Side-chain substitutions in a minibinder for a DUF960 protein

The target was a DUF960 domain-containing protein from Streptococcus.

Target sequence: MRELYSLEKKWIKLMLKADFKGKKIITEQLSNAYVVSEEIARGFASIKLGTFTRIRYPFPERVPITMLVYIDDFKGYRPIEFLLHVVDGYVDELEIFDAAGFDIEDYSSIPLDNIKYQT

Starting binder sequence: NKKEELERMVAILYPWFKAFVERELRRAARYGDGDSDDLDIDAILKKFLRMYSPELQKAFLAYLAAQ

Folding the sequences together gives this model.
């Protein structure tokens, strides 16, 4: 169990710029979040989360917010997906992967200038 | 030539869609929500296409229909 890294906090802050159902509850859960475990591979990242917040997310969406980061490749059509998973009403996982199926060599170098959201 | 560029992008999207389907299947298995026998390809395709422009969505759907 560890605190979120500054890079992980930056990603979450960017995701929370979106408008989505239950954002206030998710924001509070993420403000008290910690990392339970992680799996960081070339093809994806899975960062398992817990929260000290006792306020349950009451809606059925398992992924209430997805951030799409379009990198300068294939004329800007190649997105990297950041998915926030909610399980049993609590933030459970930040998942990162390249939607085109390519490897991510260095997660810290993902350029964050071209962002779209799916809710 | 915009028509040629669109056709080139559509052909690139096809292997990307295959990779996306495989990842969606892995995600469903990991969370245990679905029986793998009940795969909803149409839902996965809609989710994939939402990442791209309406022009590219239309072109990709036409490409798939021609396969």

All structures and binding outcomes described here were computed, not measured.

1. The substitutions R26->A/R27->N/R50->A were made in the starting binder, which served as the reference, the best design so far. Binder R27 lay against target H85 and formed a salt bridge with E95, R50 rested on target Q118, and R26 had no consistent partner. Predicted binding was essentially unchanged, and the reference was kept. N27 hydrogen-bonded to target E95, A50 only grazed K116 and Q118, and A26 remained free. A neutral amide could apparently stand in for the charged group beside E95.

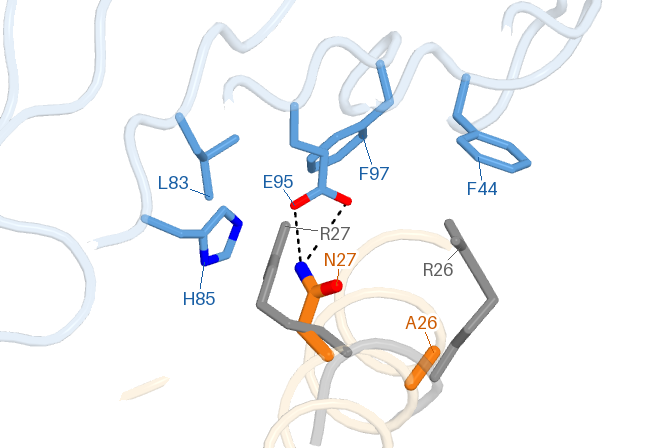
R27->N and R26->A near target F44, H85 and E95, with old side chains in gray, new ones in orange and target residues in blue. Dashes in these pictures mark polar contacts in a single prediction; the text goes by what most predictions agree on, which may be fewer bonds.

2. In R23->K/M51->Q, the original binder R23 lay on target F97 and hydrogen-bonded to the D98 backbone. Binder M51 nestled against target L68, E81 and A99, with a backbone hydrogen bond to Y70. The pair was predicted to impair binding. No reliable bound structure emerged, so the new contacts were unknown. Lysine lacks arginine's flat guanidinium group and glutamine is more polar than methionine, and either difference could have mattered.

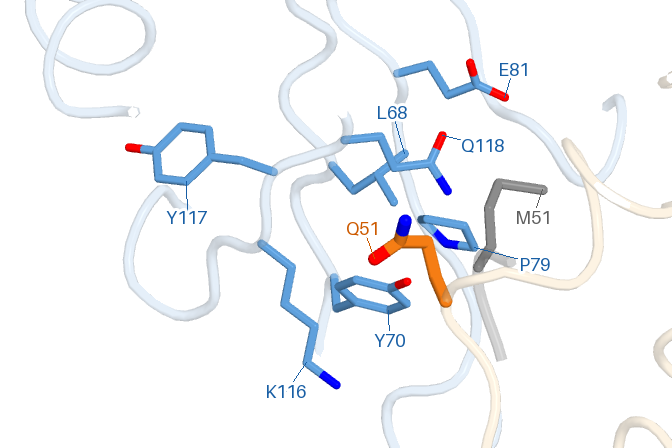
M51->Q, overlaid on the reference pose, beside target L68, Y70, P79 and E81.

3. The mutant I12->A/W16->L/R27->H altered binder helix 1. I12 touched target F74, W16 spread across F74, Y77, R78, A100 and F102, and R27 met H85 and E95. These substitutions were predicted to diminish binding, and the mutant could not be placed with confidence. Smaller side chains may have covered the target's aromatic loop poorly, while a mostly uncharged histidine would hardly preserve a salt bridge.

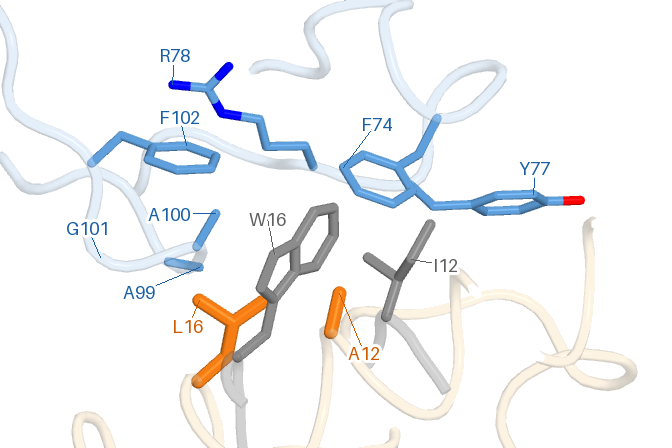
W16->L and I12->A beside target F74, Y77, R78, A100 and F102.

4. W16->T/R30->N replaced the same binder tryptophan, along with an arginine that formed salt bridges to target E93 and E95. Binding was predicted to be impaired. The bound arrangement was uncertain, but threonine seemed too small to cover the surface that the indole ring had occupied. Removing a positive charge beside the glutamates may also have contributed.

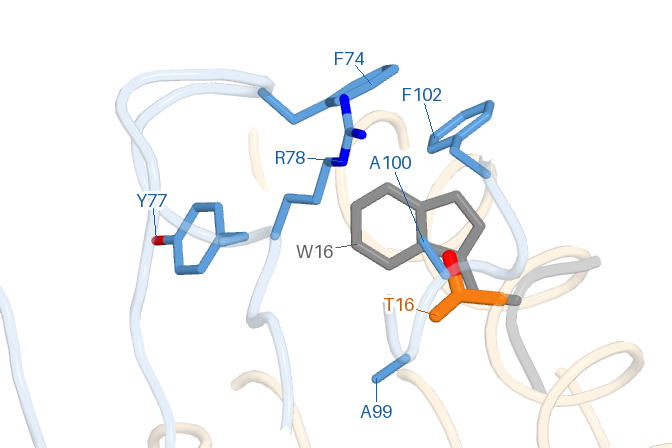
W16->T, overlaid on the reference pose, near target F74, Y77, R78 and A100.

5. R26->A/D33->E/M51->Q changed the binder's unengaged R26, its D33, which paired with target R62, and its M51, which contacted target L68, Y70, E81 and A99. The combination was predicted to diminish binding and gave no dependable model of the contacts. M51->Q had also appeared in mutant 2, suggesting that an amide suited this partly nonpolar site poorly, although the longer acid at position 33 could have shared the blame.

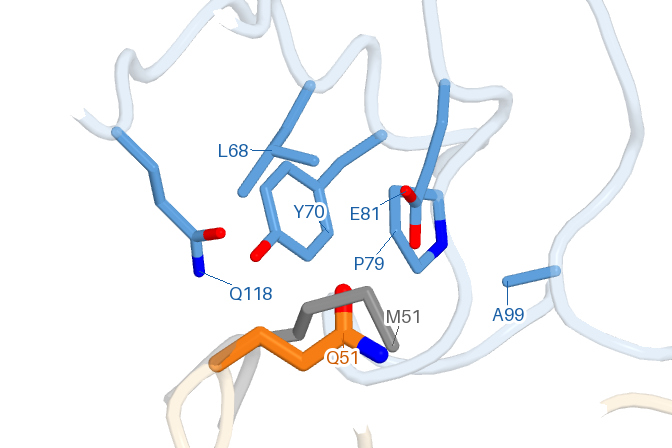
M51->Q among target L68, Y70, P79, E81 and A99.

6. In F20->H/R23->N/Y31->W, binder F20 had only brushed target E81 and A99, while R23 had engaged F97 and D98. Binder Y31 had rested on target H85 and V87 and hydrogen-bonded to H85 and E93. The changes were predicted to impair binding, and the mutant's position was unresolved. Tryptophan may have fitted the tyrosine site badly, or asparagine may have been too short to replace arginine fully.

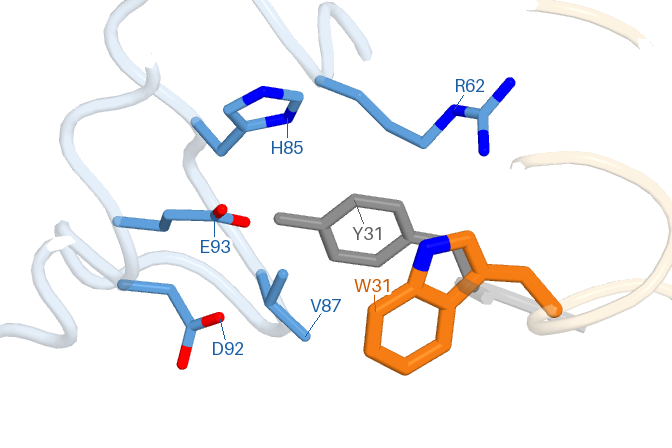
Y31->W, overlaid on the reference pose, beside target H85, V87 and E93.

7. F20->Y/R30->K/R50->S involved binder F20, at the edge of target E81 and A99, R30, paired with E93 and E95, and R50, lying on Q118. This mutant was predicted to improve binding and became the reference. K30 kept the salt bridge to target E93 and hydrogen-bonded to S46, S50 hydrogen-bonded to Q118, and Y20 remained peripheral. Elsewhere, binder R27 gained a salt bridge to target E81, R23 met E95, and Y52 met P79. Better-matched polar contacts were a plausible cause, though no single substitution could be credited.

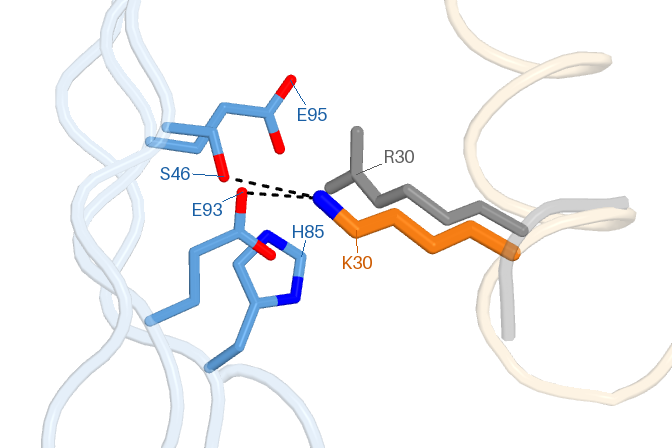
R30->K near target S46, H85, E93 and E95.

8. The substitutions A19->L/Y31->F were made in the new reference. There, binder A19 skimmed target F97, A100 and G101, and Y31 lay against R62, H85 and V87 while hydrogen-bonding to E93. The pair was predicted to diminish binding sharply. No trustworthy complex was obtained. Phenylalanine lacks the hydroxyl needed for that hydrogen bond, which offered one explanation, and crowding by leucine offered another.

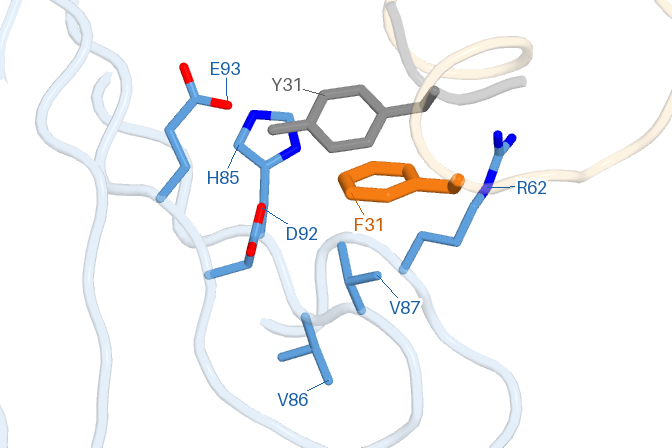
Y31->F beside target R62, H85, V87, D92 and E93.

9. Y31->N/S53->F exchanged the binder tyrosine seated on target R62, H85 and V87, together with a loop serine that scarcely reached target Y77. Binding was predicted to be greatly impaired, and the new contacts could not be assigned. Asparagine can form hydrogen bonds, but it probably supplied neither the ring's packing surface nor its reach toward target E93. Any effect of the bulky F53 could not be separated from this.

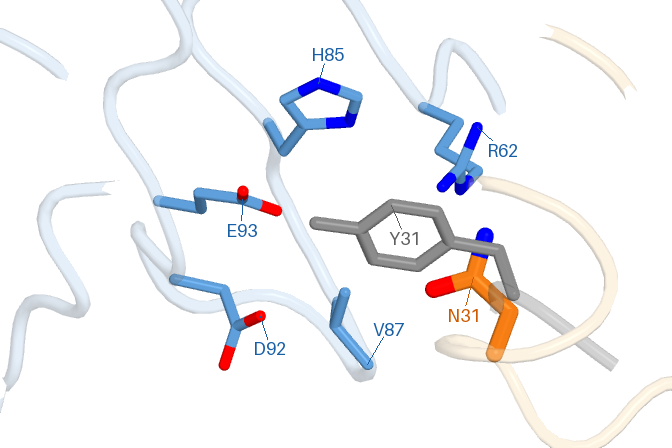
Y31->N near target R62, H85, V87 and E93.

10. In R27->N/S53->P, binder R27 had formed salt bridges with target E81 and E95 and leaned on L83, while S53 had grazed Y77. The substitutions were predicted to boost binding greatly, and both were carried into a new reference. N27 hydrogen-bonded to target E95, and P53 packed against Y77. Binder R23 took over the contacts with target E81 and L83 while giving up packing on F44 and E95, and W16 lost touch with F102. Proline may have stiffened the loop and offered the aromatic ring a nonpolar face, while the shorter N27 may have made room for R23. R27->N had brought no net gain in mutant 1, but it had different companions there.

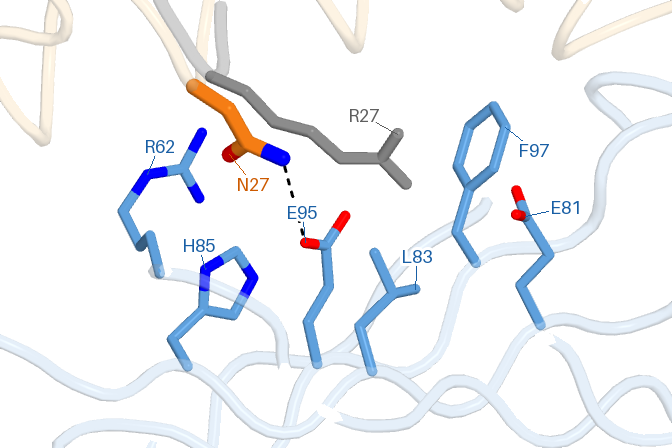
R27->N among target E81, L83, H85, E95 and F97.

11. A19->H/Y31->N/P53->Y altered binder A19, just touching target F97 and G101, Y31, held by R62, H85, V87 and E93, and P53, resting on Y77. The mutant was predicted to impair binding severely. Its placement was unreliable, so the cause remained open. The result matched the other replacements of Y31, although losing the proline or introducing histidine could also have been costly.

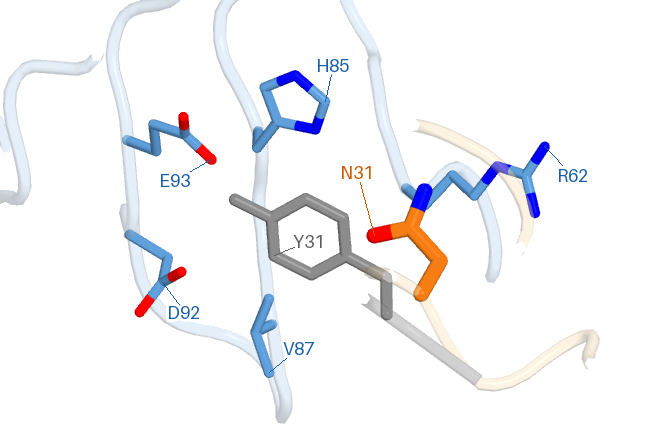
Y31->N with target R62, H85, V87, D92 and E93.

12. K30->M/Y31->N/M51->W replaced the binder lysine and tyrosine that both engaged target E93, and the methionine lodged against L68, P79, E81 and A99. Together they were predicted to diminish binding markedly, and no convincing bound structure was found. The first two substitutions probably left target E93 without its partners, while a rigid indole may have fitted poorly where flexible methionine had sat.

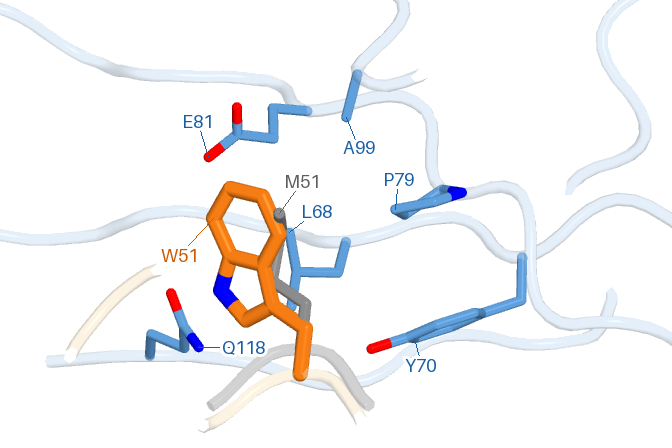
M51->W, overlaid on the reference pose, beside target L68, Y70, P79 and E81.

13. In I12->V/R23->E, binder I12 had touched target F74, and R23 had formed salt bridges with E81 and E95 while lying across L83 and F97. Binding was predicted to be strongly impaired. Although the new contacts were unresolved, charge reversal was the likeliest explanation, since a glutamate here would face the target's own carboxylates. The smaller valine may also have lost some packing.

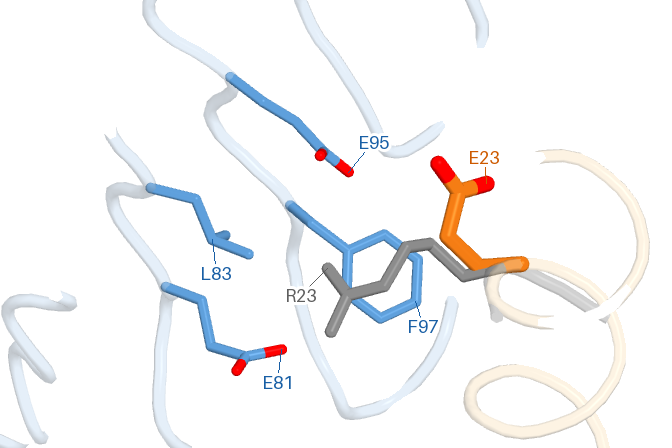
R23->E, overlaid on the reference pose, near target E81, L83, E95 and F97.

14. R26->A/D33->E changed binder R26, which in this reference rested on target F44, and D33, which paired with target R62. The mutant was predicted to diminish binding substantially. A26 had no lasting contact, whereas E33 kept the salt bridge and also packed against R62. Binder Y52 and L56 gained contact with target F74. Losing the F44 contact, which R26 had lacked in the starting binder, may have mattered, but the contacts did not readily explain so large an effect.

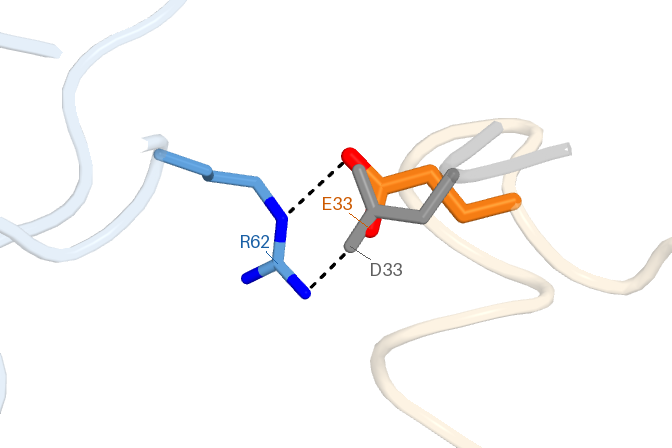
D33->E beside target R62.

15. A19->N/D33->Y replaced the binder alanine that lightly touched target F97 and G101 and the helix 2 aspartate paired with target R62. The pair was predicted to improve binding, and this mutant became the reference. N19 lay against target A99 and hydrogen-bonded to its backbone. Y33 packed against target R62, which binder Y31 no longer touched, and binder M9, L13 and W16 gained contacts with target K75, F74 and A99, respectively. The amide may have anchored the target loop while the aromatic ring compensated for the lost salt bridge, but their contributions were not separated.

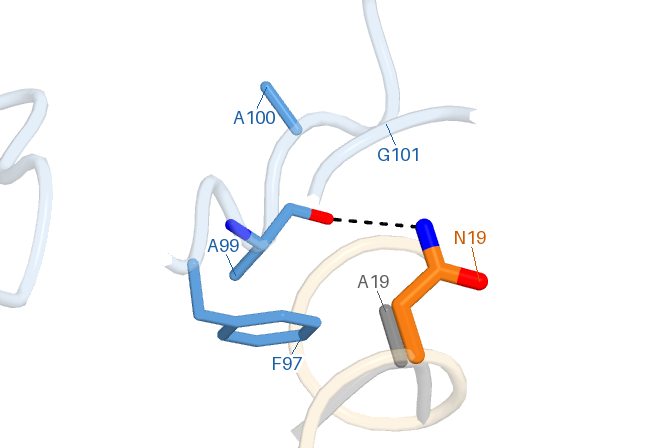
A19->N near target F97, A99, A100 and G101.

16. M9->Y/W16->Y/R23->Y placed tyrosines along binder helix 1. M9 had touched target F74, K75 and Y77, W16 had covered F74, R78, A99 and A100, and R23 had engaged E81, L83, E95 and F97. The substitutions were predicted to impair binding greatly, leaving the bound geometry in doubt. Tyrosine could not reproduce the arginine's salt bridges, and its shape may have suited the other two sites less well.

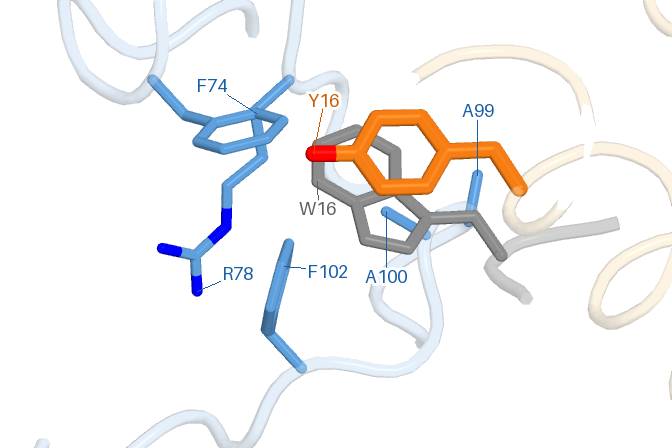
W16->Y beside target F74, R78, A99, A100 and F102.

17. R23->N/Y33->L exchanged the binder arginine bridging target E81 and E95 and the tyrosine lying on target R62. Binding was predicted to be much diminished, and the reference was retained. N23 hydrogen-bonded to target E95 and still touched F97, but the salt bridges and the L83 contact were gone, and L33 found no stable partner. Binder M9 also lost target K75, and L13 and L56 lost F74. New contacts from binder Y20 to target E81 and from K47 to Q118 apparently could not offset the missing charge and packing.

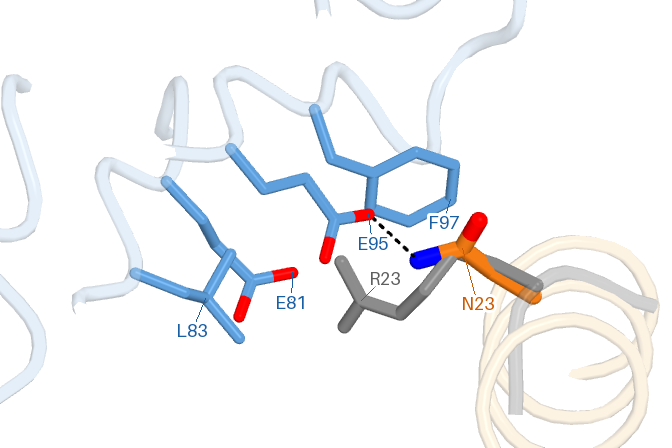
R23->N among target E81, L83, E95 and F97.

The best design overall was mutant 15, which carried A19->N/F20->Y/R27->N/R30->K/D33->Y/R50->S/S53->P, accumulated from mutants 7, 10 and 15. It was predicted to bind far better than the starting binder, and its interface was modelled with confidence.

Final binder sequence: NKKEELERMVAILYPWFKNYVERELRNAAKYGYGDSDDLDIDAILKKFLSMYPPELQKAFLAYLAAQ

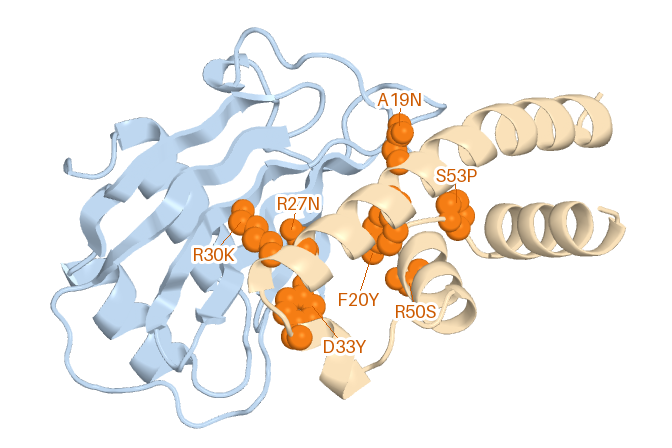
The whole final complex, with the target in pale blue, the binder in pale orange and side chains that differ from the start as orange spheres.

Against the target's acidic strands, the predictions favored positive charges and hydrogen-bond donors on binder helix 1. These were arginine at 23 for target E81 and E95, asparagine at 27 for E95, and lysine at 30 for E93. Tyrosine at 31 supplied both a ring for target H85 and V87 and hydrogen bonds to D92 and E93.

Around target F74, Y77 and P79, they favored nonpolar packing from binder M9, I12, L13, W16, Y52, P53 and L56, with a flexible methionine at 51 beside target L68. The preferred design also had asparagine at 19 for the target A99 backbone, tyrosine at 33 against R62, and serine at 50 for Q118.

The predictions argued against removing or reversing the binder's charge at 23, shrinking W16, replacing Y31, or making position 51 polar or bulky. Glutamate or leucine at 33 also appeared only in disfavored mutants, as did the loss of R26 once it rested on target F44. Because every mutant combined substitutions, these preferences were inferred from patterns across the series and were least certain at positions that were seldom varied.